Changing a three-helix minibinder against a COQ10 START domain-containing protein

The target is a coenzyme Q-binding protein, a COQ10 START domain-containing protein from Alphaproteobacteria, and the sequence used here may be a single domain of it. The binder is a minibinder of 68 residues. Nothing here was measured in a laboratory: the structures and the effects of every change are computed by a structure prediction model.

The target sequence is: MRISRSCAKRARYSWRGGSVTTHRETLQLPYRPEDLFELASDVARYPEFIPWIKALQVSDRRESDGRMQCHAEASVGFKGFSETFVTDVDARREGFAIDVSLVRGPFRKLRNTWRFAPGGEGSRVEFSIEFEFRNFVLQTLADANKAYAVKRVIDAFVKEAARRYAGAAA

The starting design is: DEEEEEKKKLKKEIAKVIYEIIKKNKKDKKLVKALKKILKAVINFDFSVKQLKEALKLLRILKREFSQ

This is the structural model for those sequences.
Amino acid sequence: MRISRSCAKRARYSWRGGSVTTHRETLQLPYRPEDLFELASDVARYPEFIPWIKALQVSDRRESDGRMQCHAEASVGFKGFSETFVTDVDARREGFAIDVSLVRGPFRKLRNTWRFAPGGEGSRVEFSIEFEFRNFVLQTLADANKAYAVKRVIDAFVKEAARRYAGAAA
Amino acid sequence: DEEEEEKKKLKKEIAKVIYEIIKKNKKDKKLVKALKKILKAVINFDFSVKQLKEALKLLRILKREFSQ
């Protein structure tokens, strides 16, 4: 006789990266894919127009025939929080693709991509980000605010694209 | 066992700080929802002492930023 019934109650889970936060954004812009690629790959200038990026230092830069690879050490601030991390940036003009992945920082996972393709009277822009902070409070706050944070980045990118290229697009 | 006692103490502090932030920021529904989610995670997951300490540190920073 088994003990009345098996009470396989829900076990408490160890926190080992419960969920990776993801966000994707697609938009249409009236500029050439190569121009938008150049803007997005110019990571050293990000502090000039992306509000929460306080500084970015590029190292280990290599370039050959339309492919740029580097490390980017970014300092970011959001309200009272401040973090520094290093990413590997791989920008390929063939396909107008940028892949950003984690080297070190407060994340278990960080990946960001940009894709630019001809579309309509300009470009289809695809932006994605995947992240998981080691700190679950920071992860929960960042996940709750991801749409707003991405919107701010996208708005900054759109504004800078207009500043650089609006005359050319016309 | 000593670790489990420290976890209990940290969880109580985390809950206290979360409640204090919520009380002063009831109108910020997004913040309140995120803080309640954090509290549920503390209850449902087995976090290490290190994770709980780092969480409490960040929550105390958040409390200072949202005390006004």
């Amino acid at each position: 006789m088994r003990i009345s019934r098996s009470c396989a109650k829900r076990a408490r889970y160890s926190w080992r990266g419960g969920s990776v936060t993801t966000h994707r954004e697609t938009l249409q812009l009236p500029y050439r894919p190569e121009d938008l690629f150049e803007l997005a790959s110019d990571v050293a200038r990000y502090p000039e127009f992306i509000p929460w990026i306080k500084a970015l230092q590029v190292s280990d830069r290599r370039e050959s025939d339309g492919r740029m690879q580097c490390h980017a050490e970014a300092s970011v601030g959001f309200k009272g929080f401040s973090e520094t991390f290093v990413t590997d940036v791989d920008a390929r003009r063939e396909g107008f693709a940028i892949d950003v992945s984690l080297v070190r920082g407060p994340f278990r996972k960080l990946r960001n991509t940009w894709r630019f393709a001809p579309g309509g009277e300009g470009s289809r822009v695809e932006f994605s980000i995947e992240f998981e902070f080691r700190n679950f409070v920071l992860q929960t706050l960042a996940d709750a605010n991801k749409a707003y944070a991405v919107k701010r980045v996208i708005d900054a990118f759109v504004k800078e694209a207009a500043r650089r290229y609006a005359g050319a697009a016309a | 066992d000593e670790e489990e006692e420290e976890k209990k103490k940290l969880k109580k502090e985390i809950a206290k700080v979360i409640y204090e932030i919520i009380k002063k920021n009831k109108k910020d529904k997004k913040l309140v929802k995120a803080l309640k989610k954090i509290l549920k995670a503390v209850i449902n997951f087995d976090f290490s002492v290190k994770q709980l300490k780092e969480a409490l540190k960040l929550l105390r920073i958040l409390k200072r930023e949202f005390s006004q």

In its modelled pose, the starting design meets the target through its second and third helices and the loop between them. The centre of the target's site is a helix running from Phe136 to Ala144, which offers mostly hydrophobic side chains. On the binder's second helix, Ile38 rests against the target's Phe136, Val137, Thr140 and Leu141, while Lys37 lies on Thr140 and Val42 on Phe136. In the loop, the binder's Phe45 and Phe47 both meet the target's Trp15, and Phe47 also reaches Phe136. On the third helix, Leu58, Leu59, Ile61 and Leu62 cover a surface that includes the target's Phe81, Val137 and Leu141. The rim is more polar: the binder's Glu65 and Phe66 lie near Gly80 and Lys79, and the backbone of Glu54 hydrogen-bonds to Asn135. Each design below changes the best one so far, called the incumbent.

The first design carries A41G, on the second helix near the loop. Ala41 has no steady contact with the target. The change is predicted to stabilize the complex, and the design becomes the incumbent. Gly41 only grazes the target's Trp15, and the binder shifts in its pose. That small contact does not explain the gain; the shift may matter more.

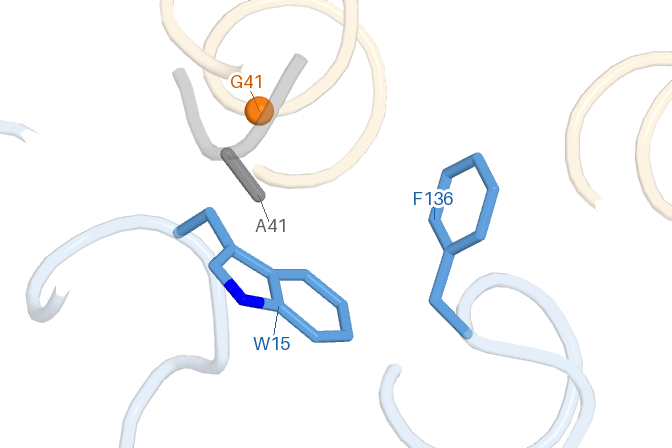
Close-up of A41G, with the old side chain in gray, the new one in orange and the target's Trp15 and Phe136 in blue. The close-ups each come from a single predicted structure, whose polar contacts are dashed; the text follows the consensus of the predictions, so the two can differ.

The next design combines I38W and F47M. Ile38 sits on the target's Phe136, Val137 and Thr140, and Phe47 on Trp15 and Phe136. Predicted affinity is far lower, so the incumbent stays. The model offers no pose reliable enough to read new contacts from. Tryptophan is much bulkier than isoleucine and methionine lacks an aromatic ring, so either change could be at fault, and the pair cannot be separated.

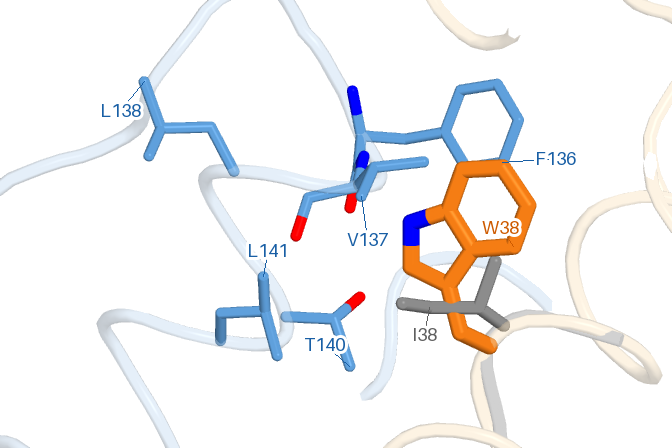
Close-up of I38W, laid onto the earlier design's pose, with the target's Phe136, Val137, Leu138, Thr140 and Leu141.

A34K, K37R and I61E come together in the following design. Ala34 lightly touches the target's Thr140, Leu141 and Ala144, Lys37 lies on Thr140, and Ile61 covers Phe81. This is expected to be a much weaker binder, and the incumbent is kept. Lys34 gains a side-chain hydrogen bond to the backbone of the target's Leu141, and Arg37 a salt bridge with Asp143, yet Glu61 ends up close to the target's Glu83. Repulsion between those two negative charges is a plausible cause, though the three changes are not tested apart here.

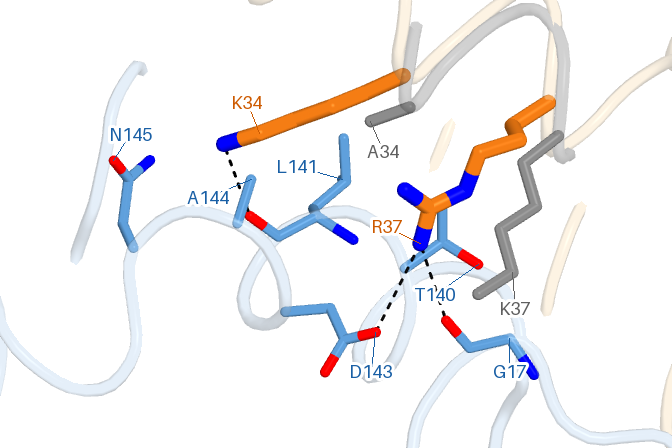
Close-up of K37R and A34K, with the target's Gly17, Thr140, Leu141, Asp143, Ala144 and Asn145.

L59Y is a single change on the third helix, where Leu59 rests on the target's Val137. The change is predicted to destabilize the complex severely, and it is not carried forward. No dependable pose emerges, so the new contacts are unknown. Tyrosine is larger than leucine and carries a polar hydroxyl, which may suit this hydrophobic spot poorly.

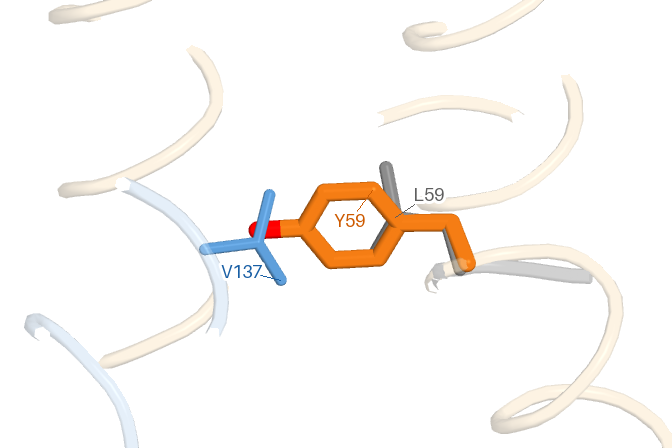
Close-up of L59Y, laid onto the earlier design's pose, with the target's Val137.

K30I falls at the start of the second helix, where Lys30 makes only light contact with the target's Ala144 and Asn145. Predicted affinity is essentially unchanged, and the incumbent remains. Ile30 touches the same two residues just as lightly, which suggests that the lysine's charge does little here.

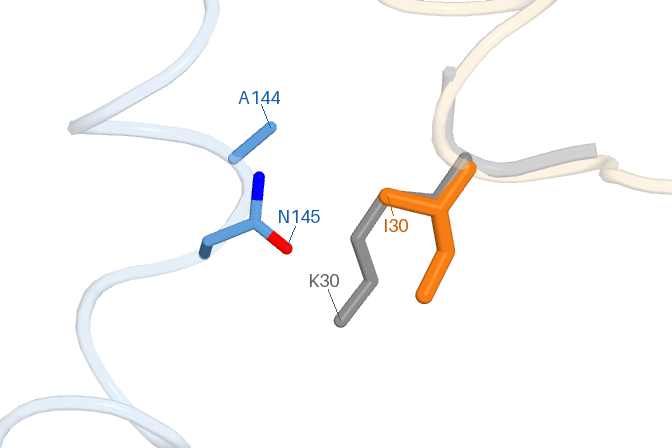
Close-up of K30I, with the target's Ala144 and Asn145.

In the loop, F45E replaces an aromatic ring that lies along the target's Arg12, Tyr13, Ser14 and Trp15. The design is expected to bind about as well as the incumbent, which keeps its place. Glu45 holds on to Trp15 alone, and the binder's Phe66 lets go of Lys79. Fewer contacts without a predicted loss suggest that this position contributes little.

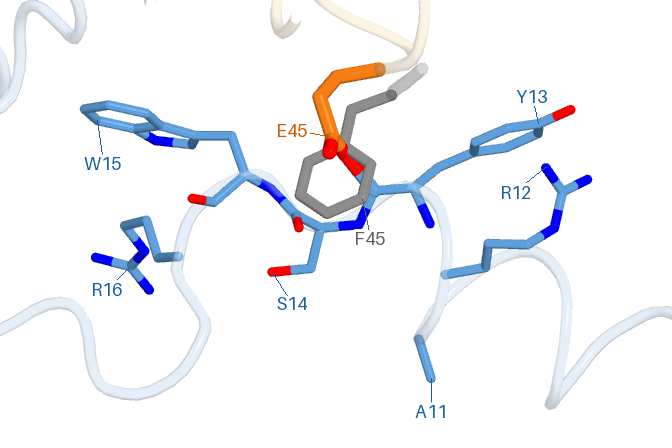
Close-up of F45E, with the target's Ala11, Arg12, Tyr13, Ser14, Trp15 and Arg16.

Three changes on the third helix follow together: L59E, I61L and F66W. Leu59 rests on the target's Val137, Ile61 on Phe81 and Phe66 on Lys79. The design is expected to be a weaker binder and is set aside. Leu61 keeps Phe81, and Trp66 reaches Phe78 and Leu141 as well as Lys79. Glu59 still lies against Val137, but a charge against a hydrophobic side chain is unfavorable, which may outweigh the added contacts. The trio leaves that unproven.

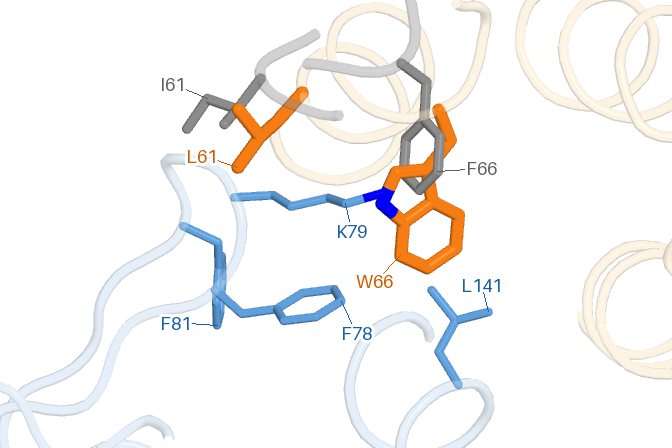
Close-up of F66W and I61L, with the target's Phe78, Lys79, Phe81 and Leu141.

The next design brings K37Q, E54P and A55T. Lys37 lies on the target's Thr140, the backbone of Glu54 hydrogen-bonds to Asn135, and Ala55 sits on Phe136. Predicted affinity is much lower, and the incumbent stands. The pose is too uncertain to show what replaces these contacts. Proline often disturbs a helix, so E54P is a reasonable suspect, but the other two changes are not cleared.

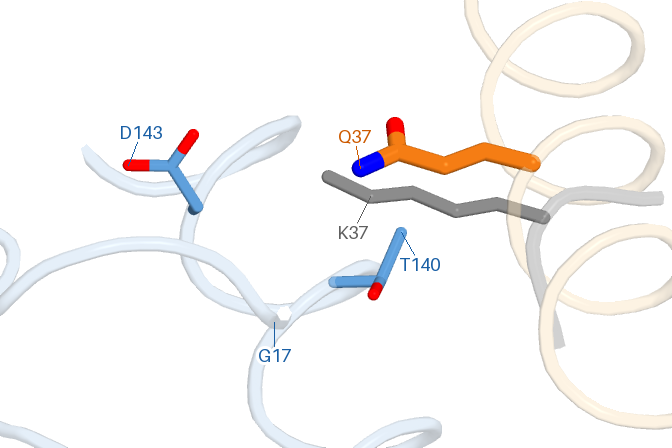
Close-up of K37Q, with the target's Gly17, Thr140 and Asp143.

K37R now appears alone, replacing the lysine on the target's Thr140. It leaves predicted affinity about where it was, so the incumbent is retained. Arg37 stays on Thr140 and forms a salt bridge with Asp143. The positive charge is preserved, and the extra ion pair brings no predicted gain. This also makes K37R an unlikely cause of the large loss seen when it was combined with A34K and I61E.

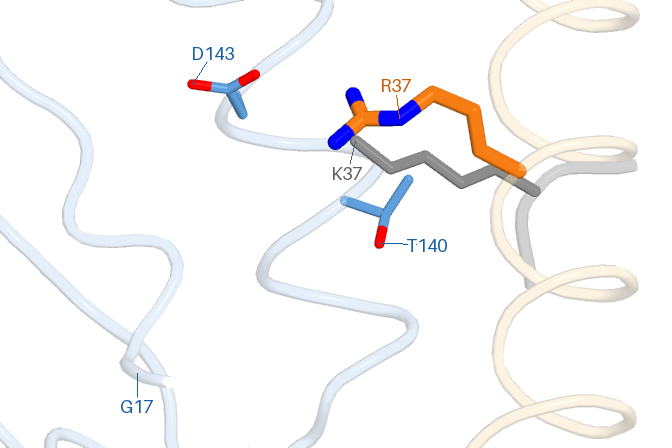
Close-up of K37R, with the target's Gly17, Thr140 and Asp143.

L62I swaps one aliphatic side chain for another where Leu62 meets the target's Phe81 and Leu141. No real difference in affinity is predicted, and the incumbent is unchanged. Ile62 keeps Leu141 but gives up Phe81. The two side chains are alike in size and polarity, which probably explains the tolerance.

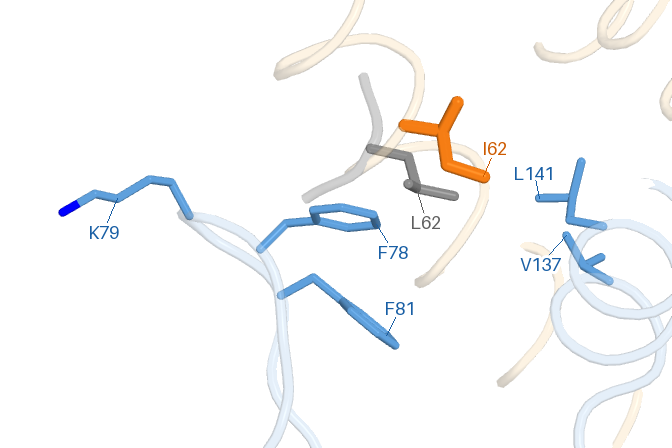
Close-up of L62I, with the target's Phe78, Lys79, Phe81, Val137 and Leu141.

K30Y, Q51N and E65D are made together. Lys30 lightly touches the target's Ala144 and Asn145, Gln51 grazes Phe136, and Glu65 lies along Lys79. The combination is predicted to destabilize the complex strongly and goes no further. Tyr30 and Asp65 have no steady contact with the target, Asn51 still grazes Phe136, and the binder's Phe66 loses Lys79. Aspartate keeps the charge of glutamate on a shorter side chain, which may explain the lost contact at position 65; which change costs the most is unresolved.

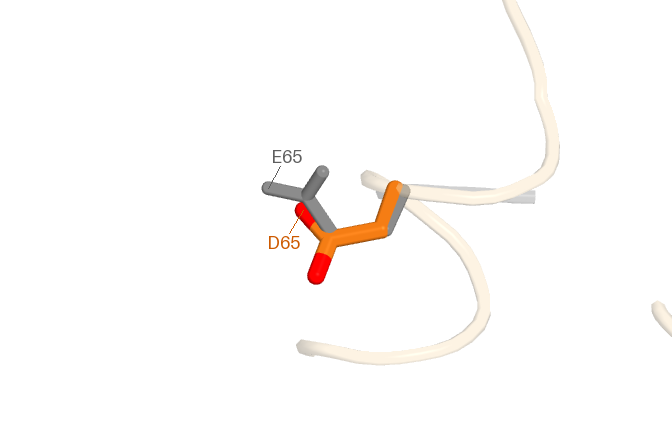
Close-up of E65D, with the old binder laid onto the new pose and no target residue close enough to be drawn.

G41I returns to position 41, where Gly41 only grazes the target's Trp15. Predicted affinity hardly moves, and the incumbent holds. Ile41 lies against Trp15 and Phe136, the binder's Ile38 gains Leu141, and the backbone of Asp46 hydrogen-bonds to the backbones of Tyr13 and Trp15. The contacts do not explain why so many additions bring no benefit.

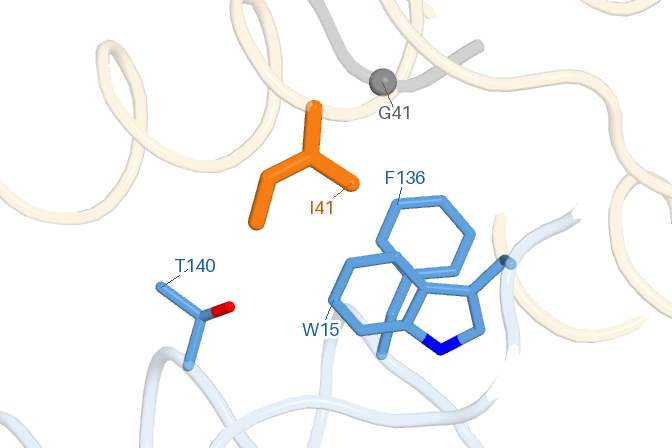
Close-up of G41I, with the target's Trp15, Phe136 and Thr140.

F47V trims the loop phenylalanine that meets the target's Trp15 and Phe136. This is expected to be a weaker binder, so the incumbent stays in place. Val47 has no steady contact with the target, and the binder's Phe66 loses Lys79. Valine is smaller and has no aromatic ring, so it probably cannot fill the space beside the two target aromatics.

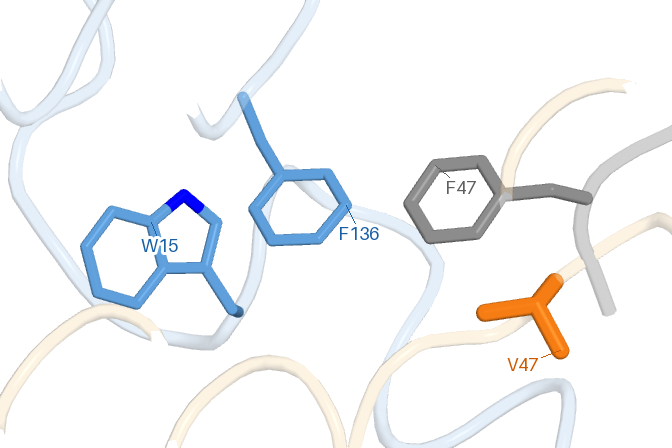
Close-up of F47V, with the target's Trp15 and Phe136.

I61V shortens the aliphatic side chain that covers the target's Phe81. The predicted strength of binding is nearly identical, and the incumbent is kept. Val61 rests on Gly80 instead of Phe81. It remains hydrophobic and only slightly smaller, which may be enough at this position.

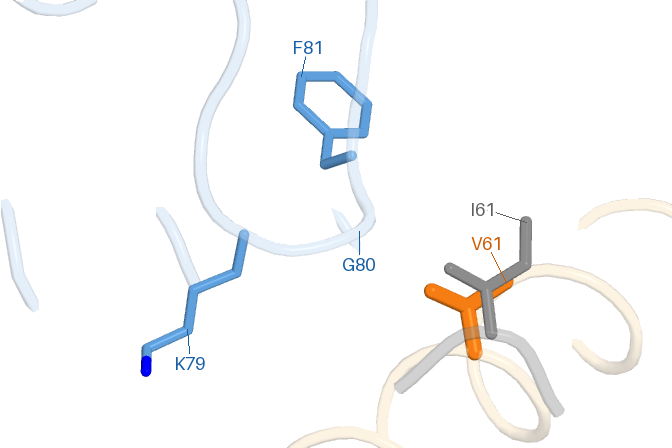
Close-up of I61V, with the target's Lys79, Gly80 and Phe81.

K30Q, L58M and F66V form the next design. Lys30 lightly touches the target's Ala144 and Asn145, Leu58 lies on Phe81, Asn135, Val137 and Leu138, and Phe66 on Lys79. Taken together they leave predicted affinity level, and the incumbent remains. The side chain of Gln30 hydrogen-bonds to the backbone of Ala144, Met58 keeps only Phe81 and Val137, and Val66 has no steady contact. Gains and losses may offset one another, but the set cannot show this.

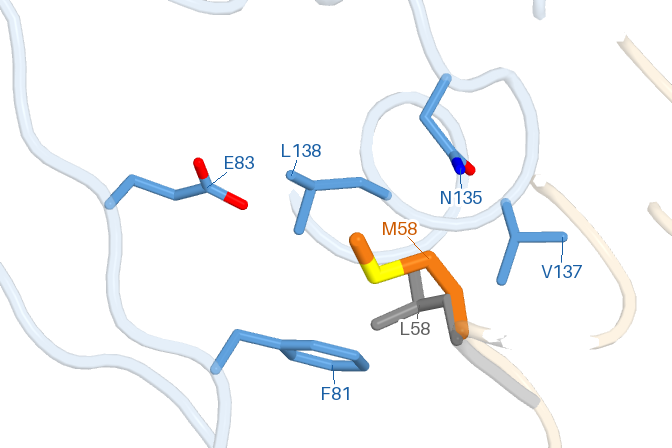
Close-up of L58M, with the target's Phe81, Glu83, Asn135, Val137 and Leu138.

Another trio combines K30I, Q51E and L58Y. Lys30 and Gln51 make only light contacts, with the target's Ala144 and Asn145 and with Phe136, while Leu58 lies on Phe81, Asn135, Val137 and Leu138. The design is expected to be a stronger binder and becomes the incumbent. Tyr58 keeps all four of those neighbors and adds a hydrogen bond to Glu83. Ile30 settles on Ala144, and the backbone of Glu51 takes over the hydrogen bond to Asn135 from that of Glu54. Tyrosine's ring and hydroxyl suit a site that is both greasy and polar, a likely source of the gain. K30I alone was neutral, but Q51E and L58Y are not separated.

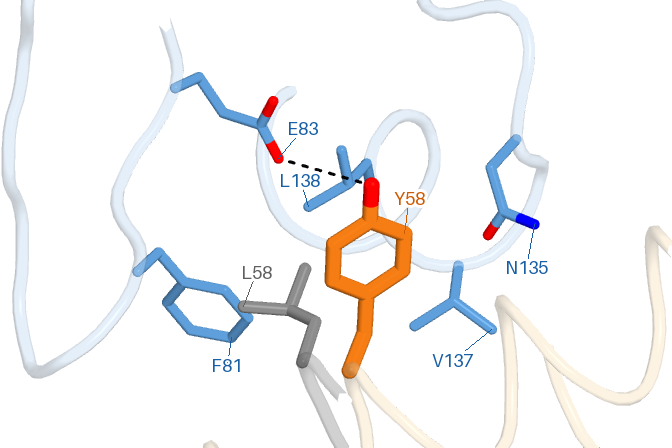
Close-up of L58Y, with the target's Phe81, Glu83, Asn135, Val137 and Leu138.

F45Y adds a hydroxyl to the loop ring, which in this incumbent rests on the target's Ala11. Predicted affinity stays about the same, so the change is not carried forward. Tyr45 lies on Tyr13 and Trp15 instead. Both residues are aromatic and similar in size, in keeping with the small effect.

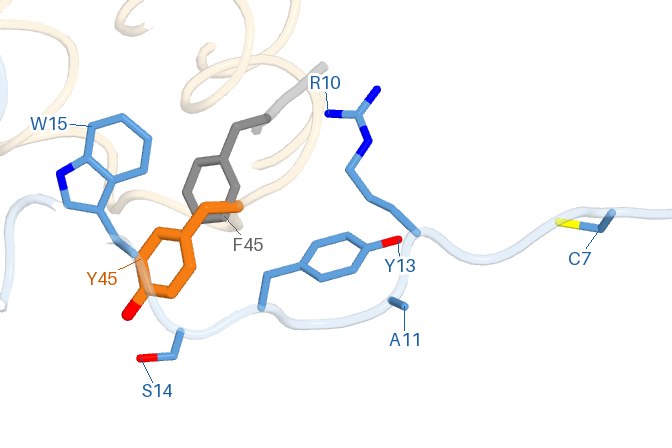
Close-up of F45Y, with the target's Cys7, Arg10, Ala11, Tyr13, Ser14 and Trp15.

F45Y is then paired with A55G. Phe45 rests on the target's Ala11, and Ala55 on Phe136 and Val137. Predicted affinity is higher, and the pair enters the incumbent. Tyr45 lies on Trp15, while Gly55 makes only slight contact with Asn135, Phe136 and Val137. Since F45Y alone was neutral, the gain seems to need A55G, alone or with its partner. The contacts give no clear reason, as glycine touches the target less than alanine did.

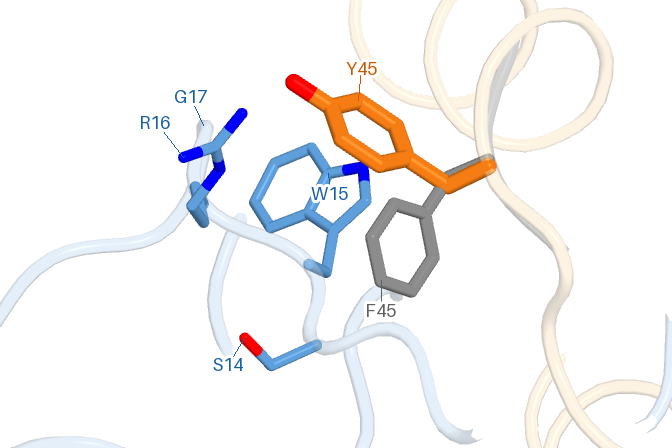
Close-up of F45Y, with the old binder laid onto the new pose and the target's Ser14, Trp15, Arg16 and Gly17.

D28N and F47L make up the following design. Asp28 has no steady contact with the target, and Phe47 meets Trp15 and Phe136. The two changes are predicted to make no appreciable difference, and the incumbent is kept. Asn28 also stays clear of the target. Leu47 keeps Phe136 but loses Trp15; the binder's Tyr45 gains Phe136 as Ile38 and Val42 leave it. Leucine is bulkier than valine, which may be why this loop position tolerates it better.

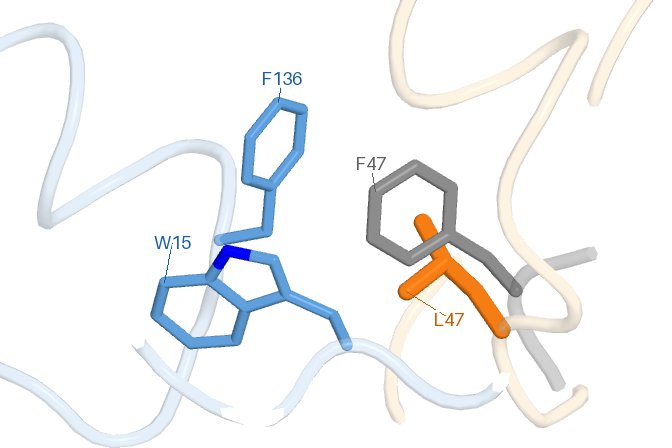
Close-up of F47L, with the target's Trp15 and Phe136.

The best design is therefore the incumbent carrying K30I, A41G, F45Y, Q51E, A55G and L58Y, and it is expected to be a much stronger binder than the starting design: DEEEEEKKKLKKEIAKVIYEIIKKNKKDKILVKALKKILKGVINYDFSVKELKEGLKYLRILKREFSQ

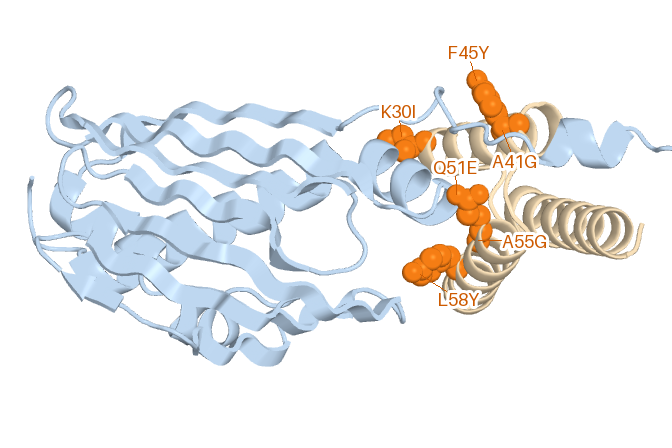
The whole final complex, with the target in pale blue, the binder in pale orange and the side chains that differ from the start shown as orange spheres.

What this target wants, as far as the predictions show, is a hydrophobic face with a few well-placed polar groups. They favor leucine at position 59, against the target's Val137: tyrosine alone is costly there, and glutamate appears in a weaker combination. Ile38 is best kept, although tryptophan was tried only alongside F47M. Position 47 needs a side chain that fills space near Trp15 and Phe136; phenylalanine serves, leucine is tolerated alongside D28N, and valine is too small. Positions 61 and 62 accept isoleucine with valine or leucine respectively, but an acid at 61, near the target's Glu83, is best avoided. Tyrosine at 58 is favored for reaching both Phe81 and Glu83, with the caution that it arrived with other changes. Glycine is favored over alanine at 41, and probably at 55, for reasons the contacts leave open. Positions 30, 37 and 45 are more forgiving, as isoleucine, arginine, and either glutamate or tyrosine are neutral there in turn. Proline at 54 and a shortened acid at 65 are doubtful choices, each seen only within a much weaker combination. Added contacts alone are a poor guide, since several designs gain them without any predicted benefit.